A protein surface crowded with aspartate and glutamate is a difficult place to bind. Carboxylates are well solvated, so an antibody that covers them must replace the water it displaces with suitable charges or hydrogen bonds. The site considered here, on cytochrome c-553 from the red algal order Ceramiales, spreads such groups across a short strand, helices and loops.

Target sequence: MFLLRSIILFNLFVLLNTNCTLAQDYEIDLDAGQEVFINNCAACHANGENTADPAKTLKFDILESNSMNSISAITYQVNNGKNGMPAFGNRLSDEEIQNVANYVLNQSSKNLW

Starting antibody Fv: VH: QVQLVQSGAEVKKPGSSVKVSCKASGGDFNLRGISWVRQAPGQGLEWMGWINPSIGRTNYAQKFQGRVIITADESSNTAYMELNSLKSEDTAVYYCAKRQRIYVGGGVSLSTRALGIWGQGTMVTVSS VL: DIVLTQTPLSLPVSLGDQASISCRSSQSLLTPFGNTYLHWYLQKPGQSPKLLIYKVSNRASGVPDRFSGSGSGTDFTLKISRVEAEDLGVYFCSQQLSTGPATFGAGTKLELK

Predicted complex (target, then binder):
């Protein structure tokens, strides 16, 4: 009992500290993310598809199998591009990229494409 | 506690320029989501534009396109609005205002798009 | 541009009255995620505008519960159940349906009879 309580409090403290180190100023706007997607991404990714590489869709199981099922992975690829996908890091703000990444993951994880 | 403190009132002649500063202070403040809004005496509110400070992209109302320059200096935590070729109808109070966000935990907030924090305003009078 | 039409432009009241201010949009403000970025501001004499209601019906921090907002699509209402002296001033509705330009209504002056 006493040792278990101490372990739980320590883990809570570690989680709070790691949350502080992972905390960033993430202001999410899914409607803005959708607007970015329509204006910049839908030419290739409409309805979660991929016209440049039809096997690499934005469906969740495909994102997961390609290790793309996280905000950090999606933002990295939007920033830097990959193969036939252009880089957006000098055309979209970090806020716009974060919003579109959250939009993609929202649509994918909820099977909305 | 986040505050926006603007530069003082200015009297200008037609054809000149004015540059209003907006310094953000208090708490963990940044220059994201700052818009400029003006109000002529006895009149309503008029949105002028904003800048995304990370890449310097601006969005201006059509009415001000070509005359307004909005900039941001992240090192001094200060945004600026410059209005060129001043006319008497540019006599107004100029506000900076910051977008509201709602904290939902885990270092995440949701944008409401509303202007939640306003500077005190800067009176600019254009007269000959 | 989206036009917001406020009625009335002047609203004389006695203290303790119920007040109602209308804002009508030239187009629907409903987004695909079910958000409506319609906001209300109060500007007291000699002061900056202050956010009163955000997203139709949400009171900003410190706003008394005598203020309520309602509406959908194109038609929106701000109500004050019992007007107090501190409520006098000009009320503006605003919208930001896109991440681009915002627009404001012309204002409604709440004033003593």
């Amino acid at each position: 009992m006493f040792l278990l309580r101490s372990i739980i409090l320590f883990n809570l403290f570690v989680l709070l500290n790691t949350n502080c180190t992972l905390a960033q100023d993430y202001e999410i706007d899914l409607d803005a993310g959708q607007e970015v997607f329509i204006n910049n991404c839908a030419a290739c990714h409409a309805n979660g598809e991929n016209t440049a590489d039809p096997a690499k869709t934005l469906k969740f199981d495909i994102l997961e199998s390609n290790s793309m099922n996280s905000i950090s992975a999606i933002t990295y690829q939007v920033n830097n591009g990959k193969n036939g996908m252009p880089a957006f890091g000098n055309r979209l703000s970090d806020e716009e990229i974060q919003n579109v990444a959250n939009y993609v993951l929202n649509q994918s994880s909820k099977n909305l494409w | 506690q986040v505050q926006l403190v603007q530069s003082g009132a200015e009297v200008k002649k037609p054809g000149s320029s004015v540059k209003v500063s907006c310094k953000a202070s208090g708490g963990d403040f940044n220059l994201r989501g700052i818009s400029w809004v003006r109000q002529a005496p006895g009149q309503g509110l008029e949105w002028m534009g904003w800048i995304n400070p990370s890449i310097g992209r601006t969005n201006y109302a059509q009415k001000f396109q070509g005359r307004v320059i909005i900039t941001a200096d992240e090192s001094s935590n200060t945004a600026y609005m410059e209005l060129n070729s001043l006319k008497s109808e540019d006599t107004a109070v100029y506000y900076c205002a910051k977008r509201q966000r709602i904290y939902v935990g885990g270092g995440v907030s949701l944008s409401t798009r509303a202007l939640g924090i306003w500077g005190q305003g800067t009176m600019v009078t254009v007269s000959s | 541009d989206i036009v917001l039409t406020q009625t009335p432009l002047s609203l004389p009241v006695s203290l303790g009255d119920q007040a109602s201010i209308s804002c009508r949009s030239s187009q629907s403000l409903l987004t695909p995620f079910g958000n409506t970025y319609l906001h209300w501001y109060l500007q007291k004499p000699g002061q900056s505008p202050k956010l009163l209601i955000y997203k139709v019906s949400n009171r900003a921090s410190g706003v008394p519960d005598r203020f309520s907002g309602s509406g959908s699509g194109t038609d929106f209402t701000l109500k004050i159940s019992r007007v107090e002296a501190e409520d006098l001033g000009v009320y503006f509705c605003s919208q930001q349906l896109s991440t681009g330009p915002a627009t404001f209504g012309a204002g409604t002056k709440l004033e003593l009879k």

Residues are numbered sequentially along each chain. The structures and binding effects that follow, however plausible, are computed predictions and not measurements.

Initially, heavy CDR-H3 pairs its backbone with target Tyr26 and Ile28 and sets arginines against nearby carboxylates. CDR-H2 meets target residues 91 to 96, and light CDR-L1 surrounds target Asp31. The starting design serves as the first running best.

## Variant 1

The mutations are heavy N30G+R113L and light F33W+S98A. Heavy Asn30 has no stable contact, and heavy Arg113 forms a salt bridge with target Asp29. Light Phe33 rests against target Leu30, Asp31, Gln34 and Tyr103, while light Ser98 grazes target Glu35. When these are introduced, predicted binding is greatly weakened, and no reliable complex emerges. Lost charge pairing or the larger ring could be responsible, but neither is isolated.

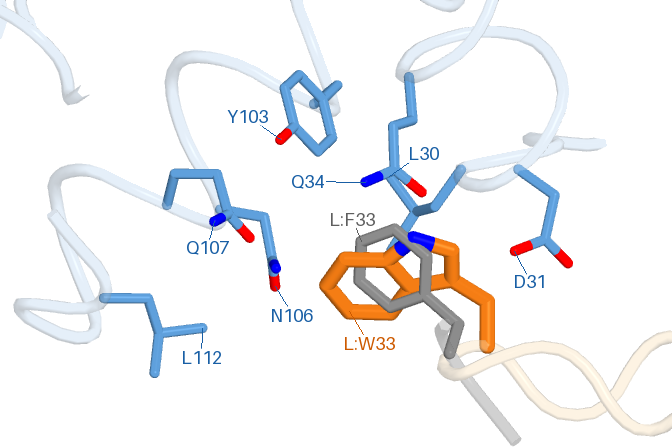
Light F33W, old side chain gray and new orange, near target Leu30, Asp31, Gln34 and Tyr103 in blue. Dashes in these pictures mark polar contacts in a single prediction; the description keeps to bonds found in a majority of the models.

## Variant 2

Light A60F enlarges a CDR-L2 residue that makes no lasting contact with the target. The variant behaves as an improved binder in the model. The phenylalanine also stays clear of the target, so the contacts do not explain the gain. A60F joins the running best.

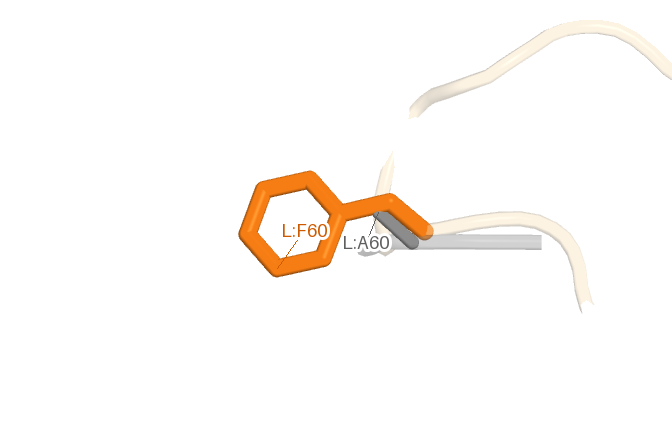
Light A60F, with no target residue close enough to draw.

## Variant 3

Heavy S111T adds a methyl group to a CDR-H3 serine that lies against target Glu27 and Asp29 and pairs with the Ile28 backbone. On prediction, it seems to hurt binding. Threonine retains these contacts and hydrogen-bonds to Glu27, but light Thr99 loses its packing against target Glu35. A small shift elsewhere may offset the local gain in this background, and serine stays.

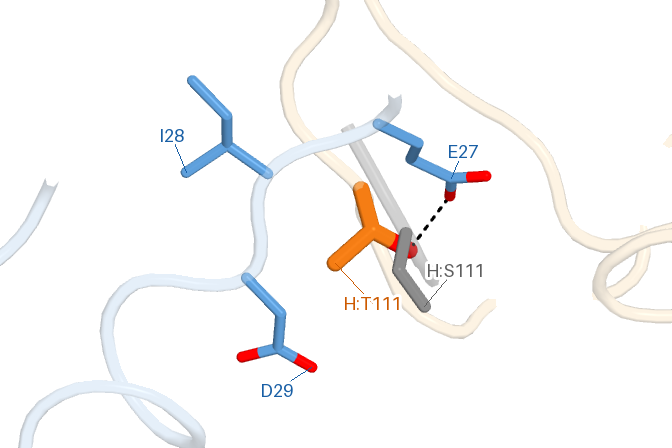
Heavy S111T beside target Glu27, Ile28 and Asp29.

## Variant 4

Heavy R99W+Y103R alters CDR-H3, where Arg99 forms salt bridges with target Glu27 and Glu95, and Tyr103 brushes target Asp25. The pair is expected to lower affinity sharply and is not kept. Heavy Arg103 gains a salt bridge to Asp25, but Trp99 finds no stable partner, and heavy Arg32, Asn52 and Ser54 lose bonds to target Asp94 and Glu95. The new ion pair may not compensate for the loss of Arg99.

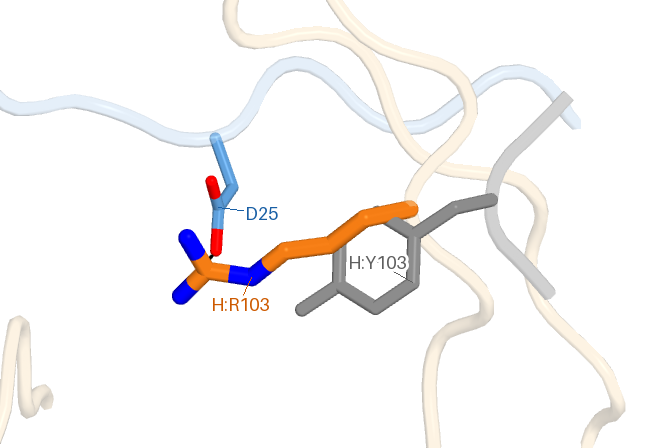
Heavy Y103R beside target Asp25.

## Variant 5

Heavy S54F is combined with light T31D. Heavy Ser54 hydrogen-bonds to target Asp94, and light Thr31 to target Asp31. With both in the running best, modelled binding is severely weakened and the antibody cannot be placed with confidence. The new aspartate would face a like charge, and the phenyl ring could crowd a polar loop; either might suffice.

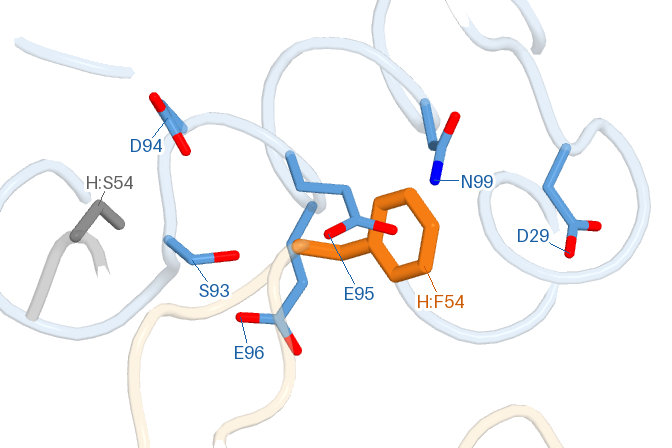
Heavy S54F, laid onto the earlier pose, near target Ser93, Asp94 and Glu95.

## Variant 6

In heavy V108P+R113K, the valine being replaced nestles against target Tyr26 and Ile28, and the arginine pairs with target Asp29. The variant is predicted to be a badly compromised binder, with no dependable binding geometry. Proline may distort the strand pairing, while lysine keeps the charge but lacks arginine's broad hydrogen-bonding group. Their effects cannot be separated.

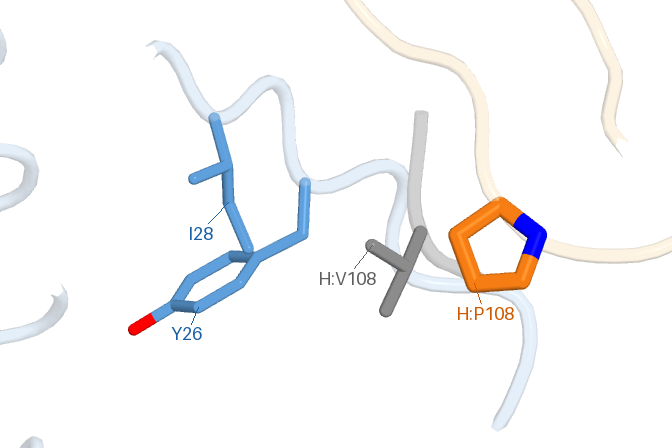
Heavy V108P, laid onto the earlier pose, near target Tyr26 and Ile28.

## Variant 7

Heavy W50F+I55W+R113L accompanies light T99N. Heavy Trp50 has no regular contact, heavy Ile55 lies on target Leu92 and Ser93, and heavy Arg113 pairs with target Asp29. Light Thr99 touches target Ala32 and hydrogen-bonds to Glu35. In the calculation, the set seems to hurt binding greatly, leaving the complex undefined. Added bulk at heavy 55 and lost charge at heavy 113 are both plausible causes.

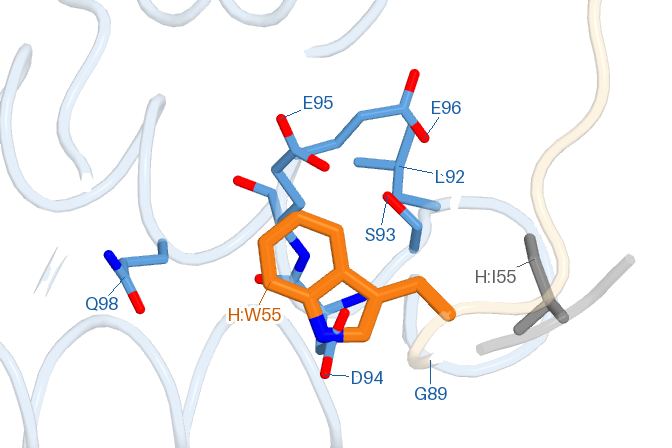
Heavy I55W, laid onto the earlier pose, near target Leu92 and Ser93.

## Variant 8

Heavy R101Y replaces a CDR-H3 arginine that forms salt bridges with target Asp25 and Glu27. This mutation is expected to lower affinity steeply, and it yields no trustworthy complex. Tyrosine can donate a hydrogen bond but cannot neutralize a carboxylate, which suggests that positive charge matters here. Arginine stays.

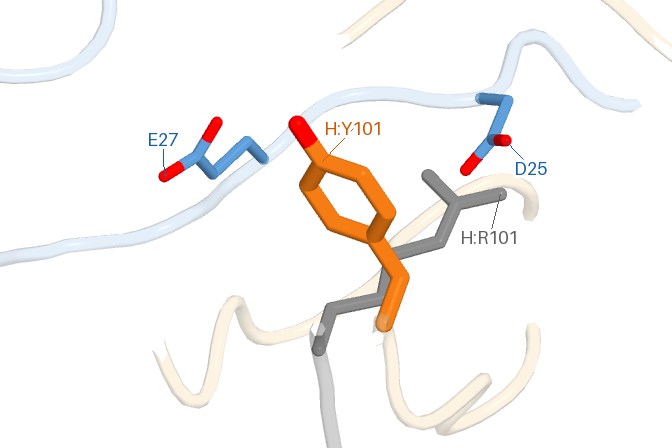
Heavy R101Y near target Asp25 and Glu27.

## Variant 9

Heavy R99T shortens the residue that links target Glu27 and Glu95. When it is introduced alone, predicted binding is greatly weakened. Threonine makes no lasting contact, heavy Arg32 and Ser54 release target Asp94, and heavy Ser111 loses its backbone bond to target Ile28. Since neither tryptophan nor threonine engages the glutamates, this position probably needs both length and positive charge.

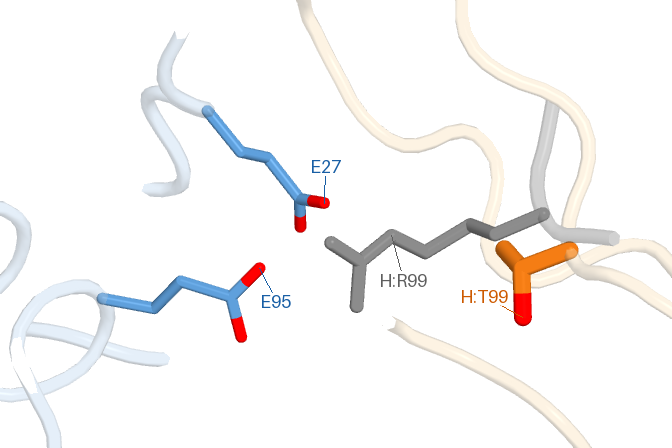
Heavy R99T near target Glu27 and Glu95.

## Variant 10

Light F33Y adds a hydroxyl to the CDR-L1 ring that contacts target Leu30, Asp31, Gln34 and Tyr103. The variant behaves as a compromised binder in the model. Tyrosine gains a hydrogen bond to target Asn106 but no longer touches Gln34. The bond may not repay the lost packing and the cost of desolvating the hydroxyl, and phenylalanine is retained.

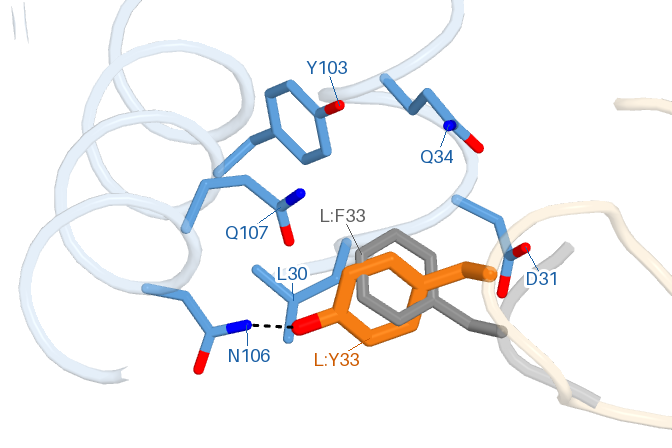
Light F33Y among target Leu30, Asp31, Gln34, Tyr103 and Asn106.

## Variant 11

Light Y37K exchanges a CDR-L1 tyrosine that lies against target Asp31 and hydrogen-bonds to it. By prediction, this seems to hurt binding severely, and no credible arrangement of the complex remains. Although lysine complements the target's charge, a flexible chain probably cannot supply the structural support of a ring.

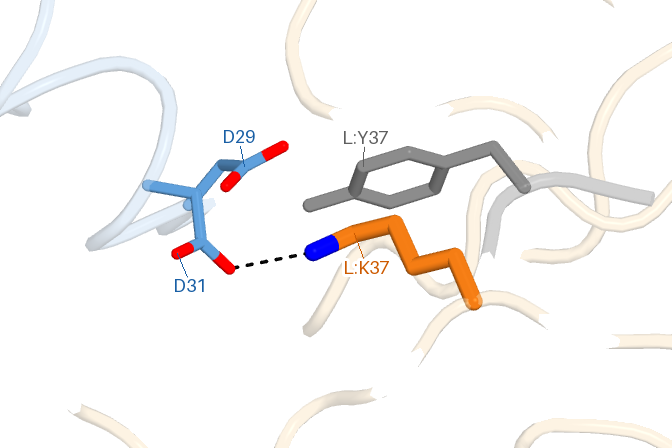
Light Y37K near target Asp29 and Asp31.

## Variant 12

Heavy G107S+S111F changes residues whose backbones bond to target Tyr26 and Ile28, respectively; Ser111 also touches target Glu27 and Asp29. The pair is expected to lower affinity drastically, with the binding mode left uncertain. Serine could restrict a conformation open to glycine, or phenylalanine could be too bulky between the carboxylates.

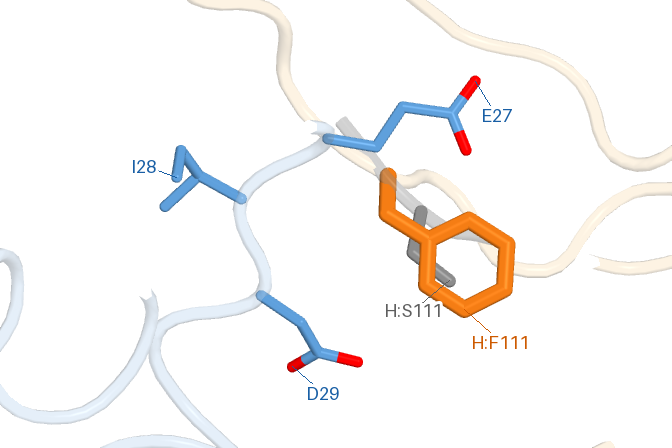
Heavy S111F near target Glu27, Ile28 and Asp29.

## Variant 13

Heavy Y103R+L110P alters CDR-H3 residues that only skim target Asp25 and Ile28, respectively. When the pair is introduced, predicted binding is improved, and both mutations enter the running best. Heavy Arg103 forms a salt bridge with Asp25, while Pro110 lightly touches target Glu27 and Ile28. Heavy Arg32 switches from target Asp94 to Glu27, heavy Arg101 gains packing against target Tyr26, and light Phe33 adds a backbone bond to target Asp31.

Added charge and a stiffer loop may both contribute. Heavy Asn52 and Ser54 lose their bonds to target Glu95 and Asp94, as in variant 4, which points to R99W as the likelier problem there.

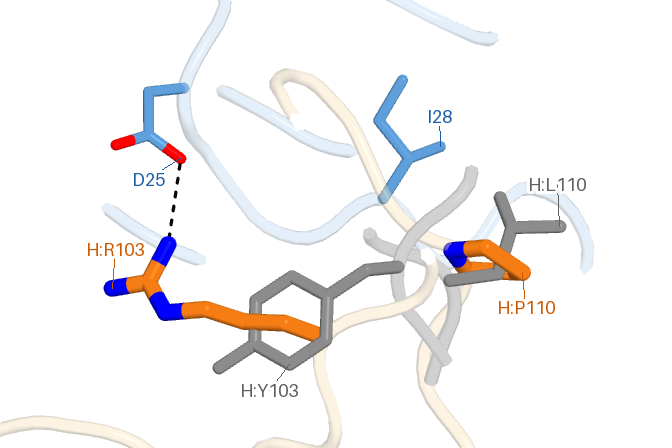
Heavy Y103R+L110P beside target Asp25 and Ile28.

## Variant 14

Heavy R101D+S109M+S111M+R113V rewrites much of CDR-H3. The arginines pair with target Asp25 and Asp29, and the serines make backbone bonds along the target strand at Tyr26 and Ile28. The variant is modelled as a greatly compromised binder, and it docks differently. Heavy Asp101 has no stable partner, Met109 meets target Asn40, Phe88 and Arg91, Met111 grazes Arg91, and Val113 reaches target Asn90 and Ser93. Losing charge complementarity plausibly dislodges the loop, though no single mutation can be blamed.

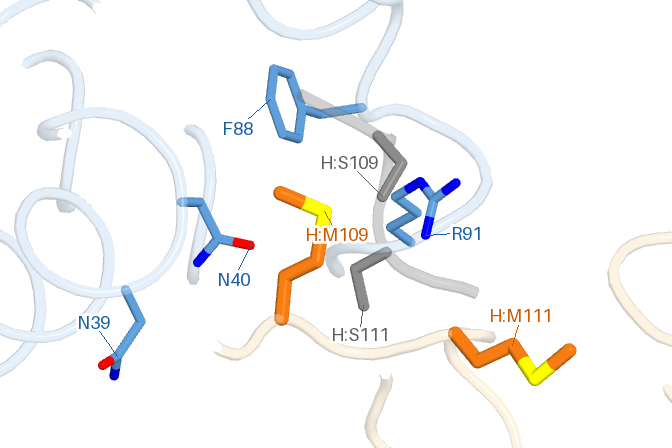
Heavy S109M+S111M, with the old binder laid onto the new pose, near target Asn40, Phe88 and Arg91.

## Variant 15

Heavy L31N+S54G+S111T is combined with light Y37F. Heavy Leu31 has no persistent contact, heavy Ser54 now only brushes target Ser93, and heavy Ser111 lies along target Glu27 to Asp29. Light Tyr37 hydrogen-bonds to target Asp31. In the model, the set seems to help binding, and it becomes the running best.

Heavy Thr111 adds packing against target Ile28, and heavy Arg99 regains a salt bridge to Glu27. Heavy Asn31 grazes target Asp94 and Glu95, heavy Gly54 has no stable contact, and light Phe37 just reaches target Asp31. Because S111T was unfavorable alone, its value may depend on the altered loop, or its companions may outweigh it.

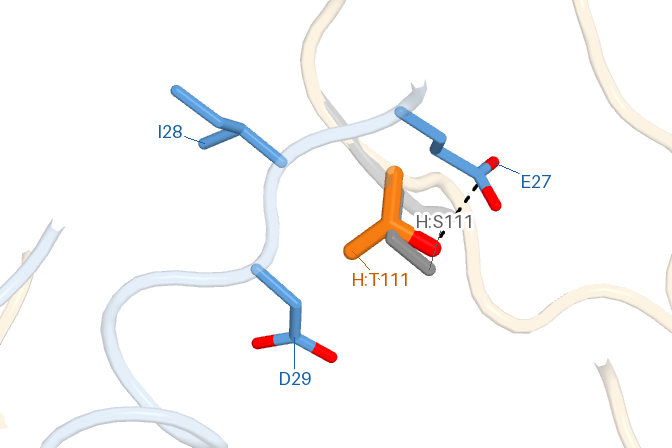
Heavy S111T beside target Glu27, Ile28 and Asp29.

## Variant 16

Light F37G removes a ring that makes only slight contact with target Asp31. The mutation is expected to lower affinity sharply, and the complex is no longer reliably placed. Together with Y37K and Y37F, this suggests that the ring supports the antibody's own loops, whereas the hydroxyl is dispensable.

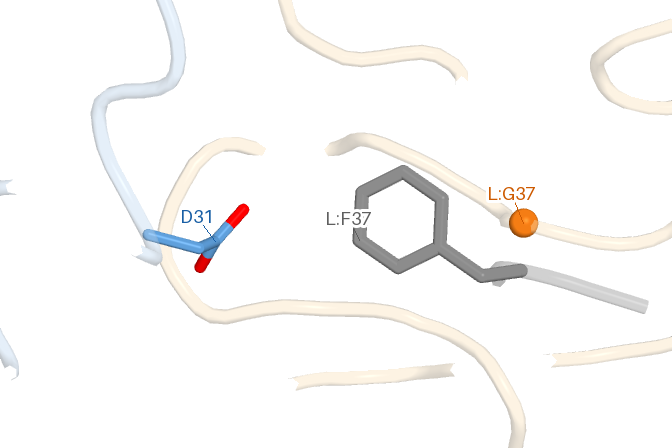
Light F37G near target Asp31.

## Variant 17

Heavy I55F+T111R accompanies light T31N+T99I. Heavy Ile55 contacts target Leu92 and Ser93, and heavy Thr111 fits along target Glu27 to Asp29. Light Thr31 hydrogen-bonds to target Asp31, and light Thr99 skims target Ala32 and Glu35. When these are introduced, predicted binding is greatly weakened, with no convincing complex. Arginine may be too large for heavy 111 despite its acidic neighbors, but the other mutations could also contribute.

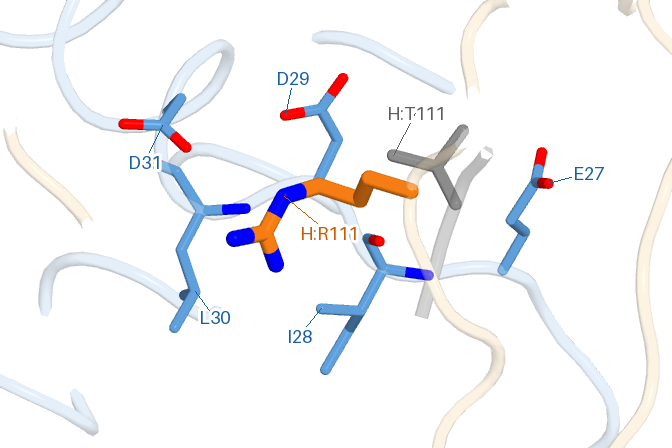
Heavy T111R, laid onto the earlier pose, near target Glu27, Ile28 and Asp29.

## The design and its target

The best design overall is variant 15, which carries heavy L31N+S54G+Y103R+L110P+S111T and light Y37F+A60F. It is predicted to bind far better than the start, with a confidently modelled interface.

Final sequence: VH: QVQLVQSGAEVKKPGSSVKVSCKASGGDFNNRGISWVRQAPGQGLEWMGWINPGIGRTNYAQKFQGRVIITADESSNTAYMELNSLKSEDTAVYYCAKRQRIRVGGGVSPTTRALGIWGQGTMVTVSS VL: DIVLTQTPLSLPVSLGDQASISCRSSQSLLTPFGNTFLHWYLQKPGQSPKLLIYKVSNRFSGVPDRFSGSGSGTDFTLKISRVEAEDLGVYFCSQQLSTGPATFGAGTKLELK

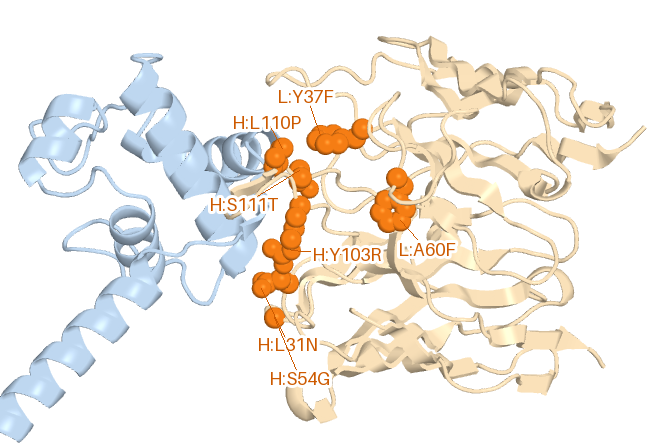
The final complex, target pale blue and binder pale orange, with side chains that differ from the start as orange spheres.

The predictions favor a CDR-H3 that pairs with the target strand through the backbones of heavy Ser109 and Thr111, with Val108 against target Tyr26 and Ile28. Around it they favor arginines: heavy 99 for target Glu27 and Glu95, heavy 101 and 103 for Asp25, and heavy 113 for Asp29. The evidence is strongest at 99 and 101, where single mutations were examined.

In the light chain, the models favor phenylalanine at 33 against target Leu30 and Tyr103, an aromatic ring at 37, and neutral hydrogen-bond donors at 31 and 35 for target Asp31. Heavy Asn52, Ile55 and Arg57 complete the interface at target Leu92, Ser93 and Glu96.

The predictions argue against removing the central arginines or the ring at light 37. Less certainly, since these changes came in combinations, they discourage acidic residues facing the target's carboxylates and bulky ones at heavy 54, 55 and 111. Positive charge appears useful only where the side chain also fits.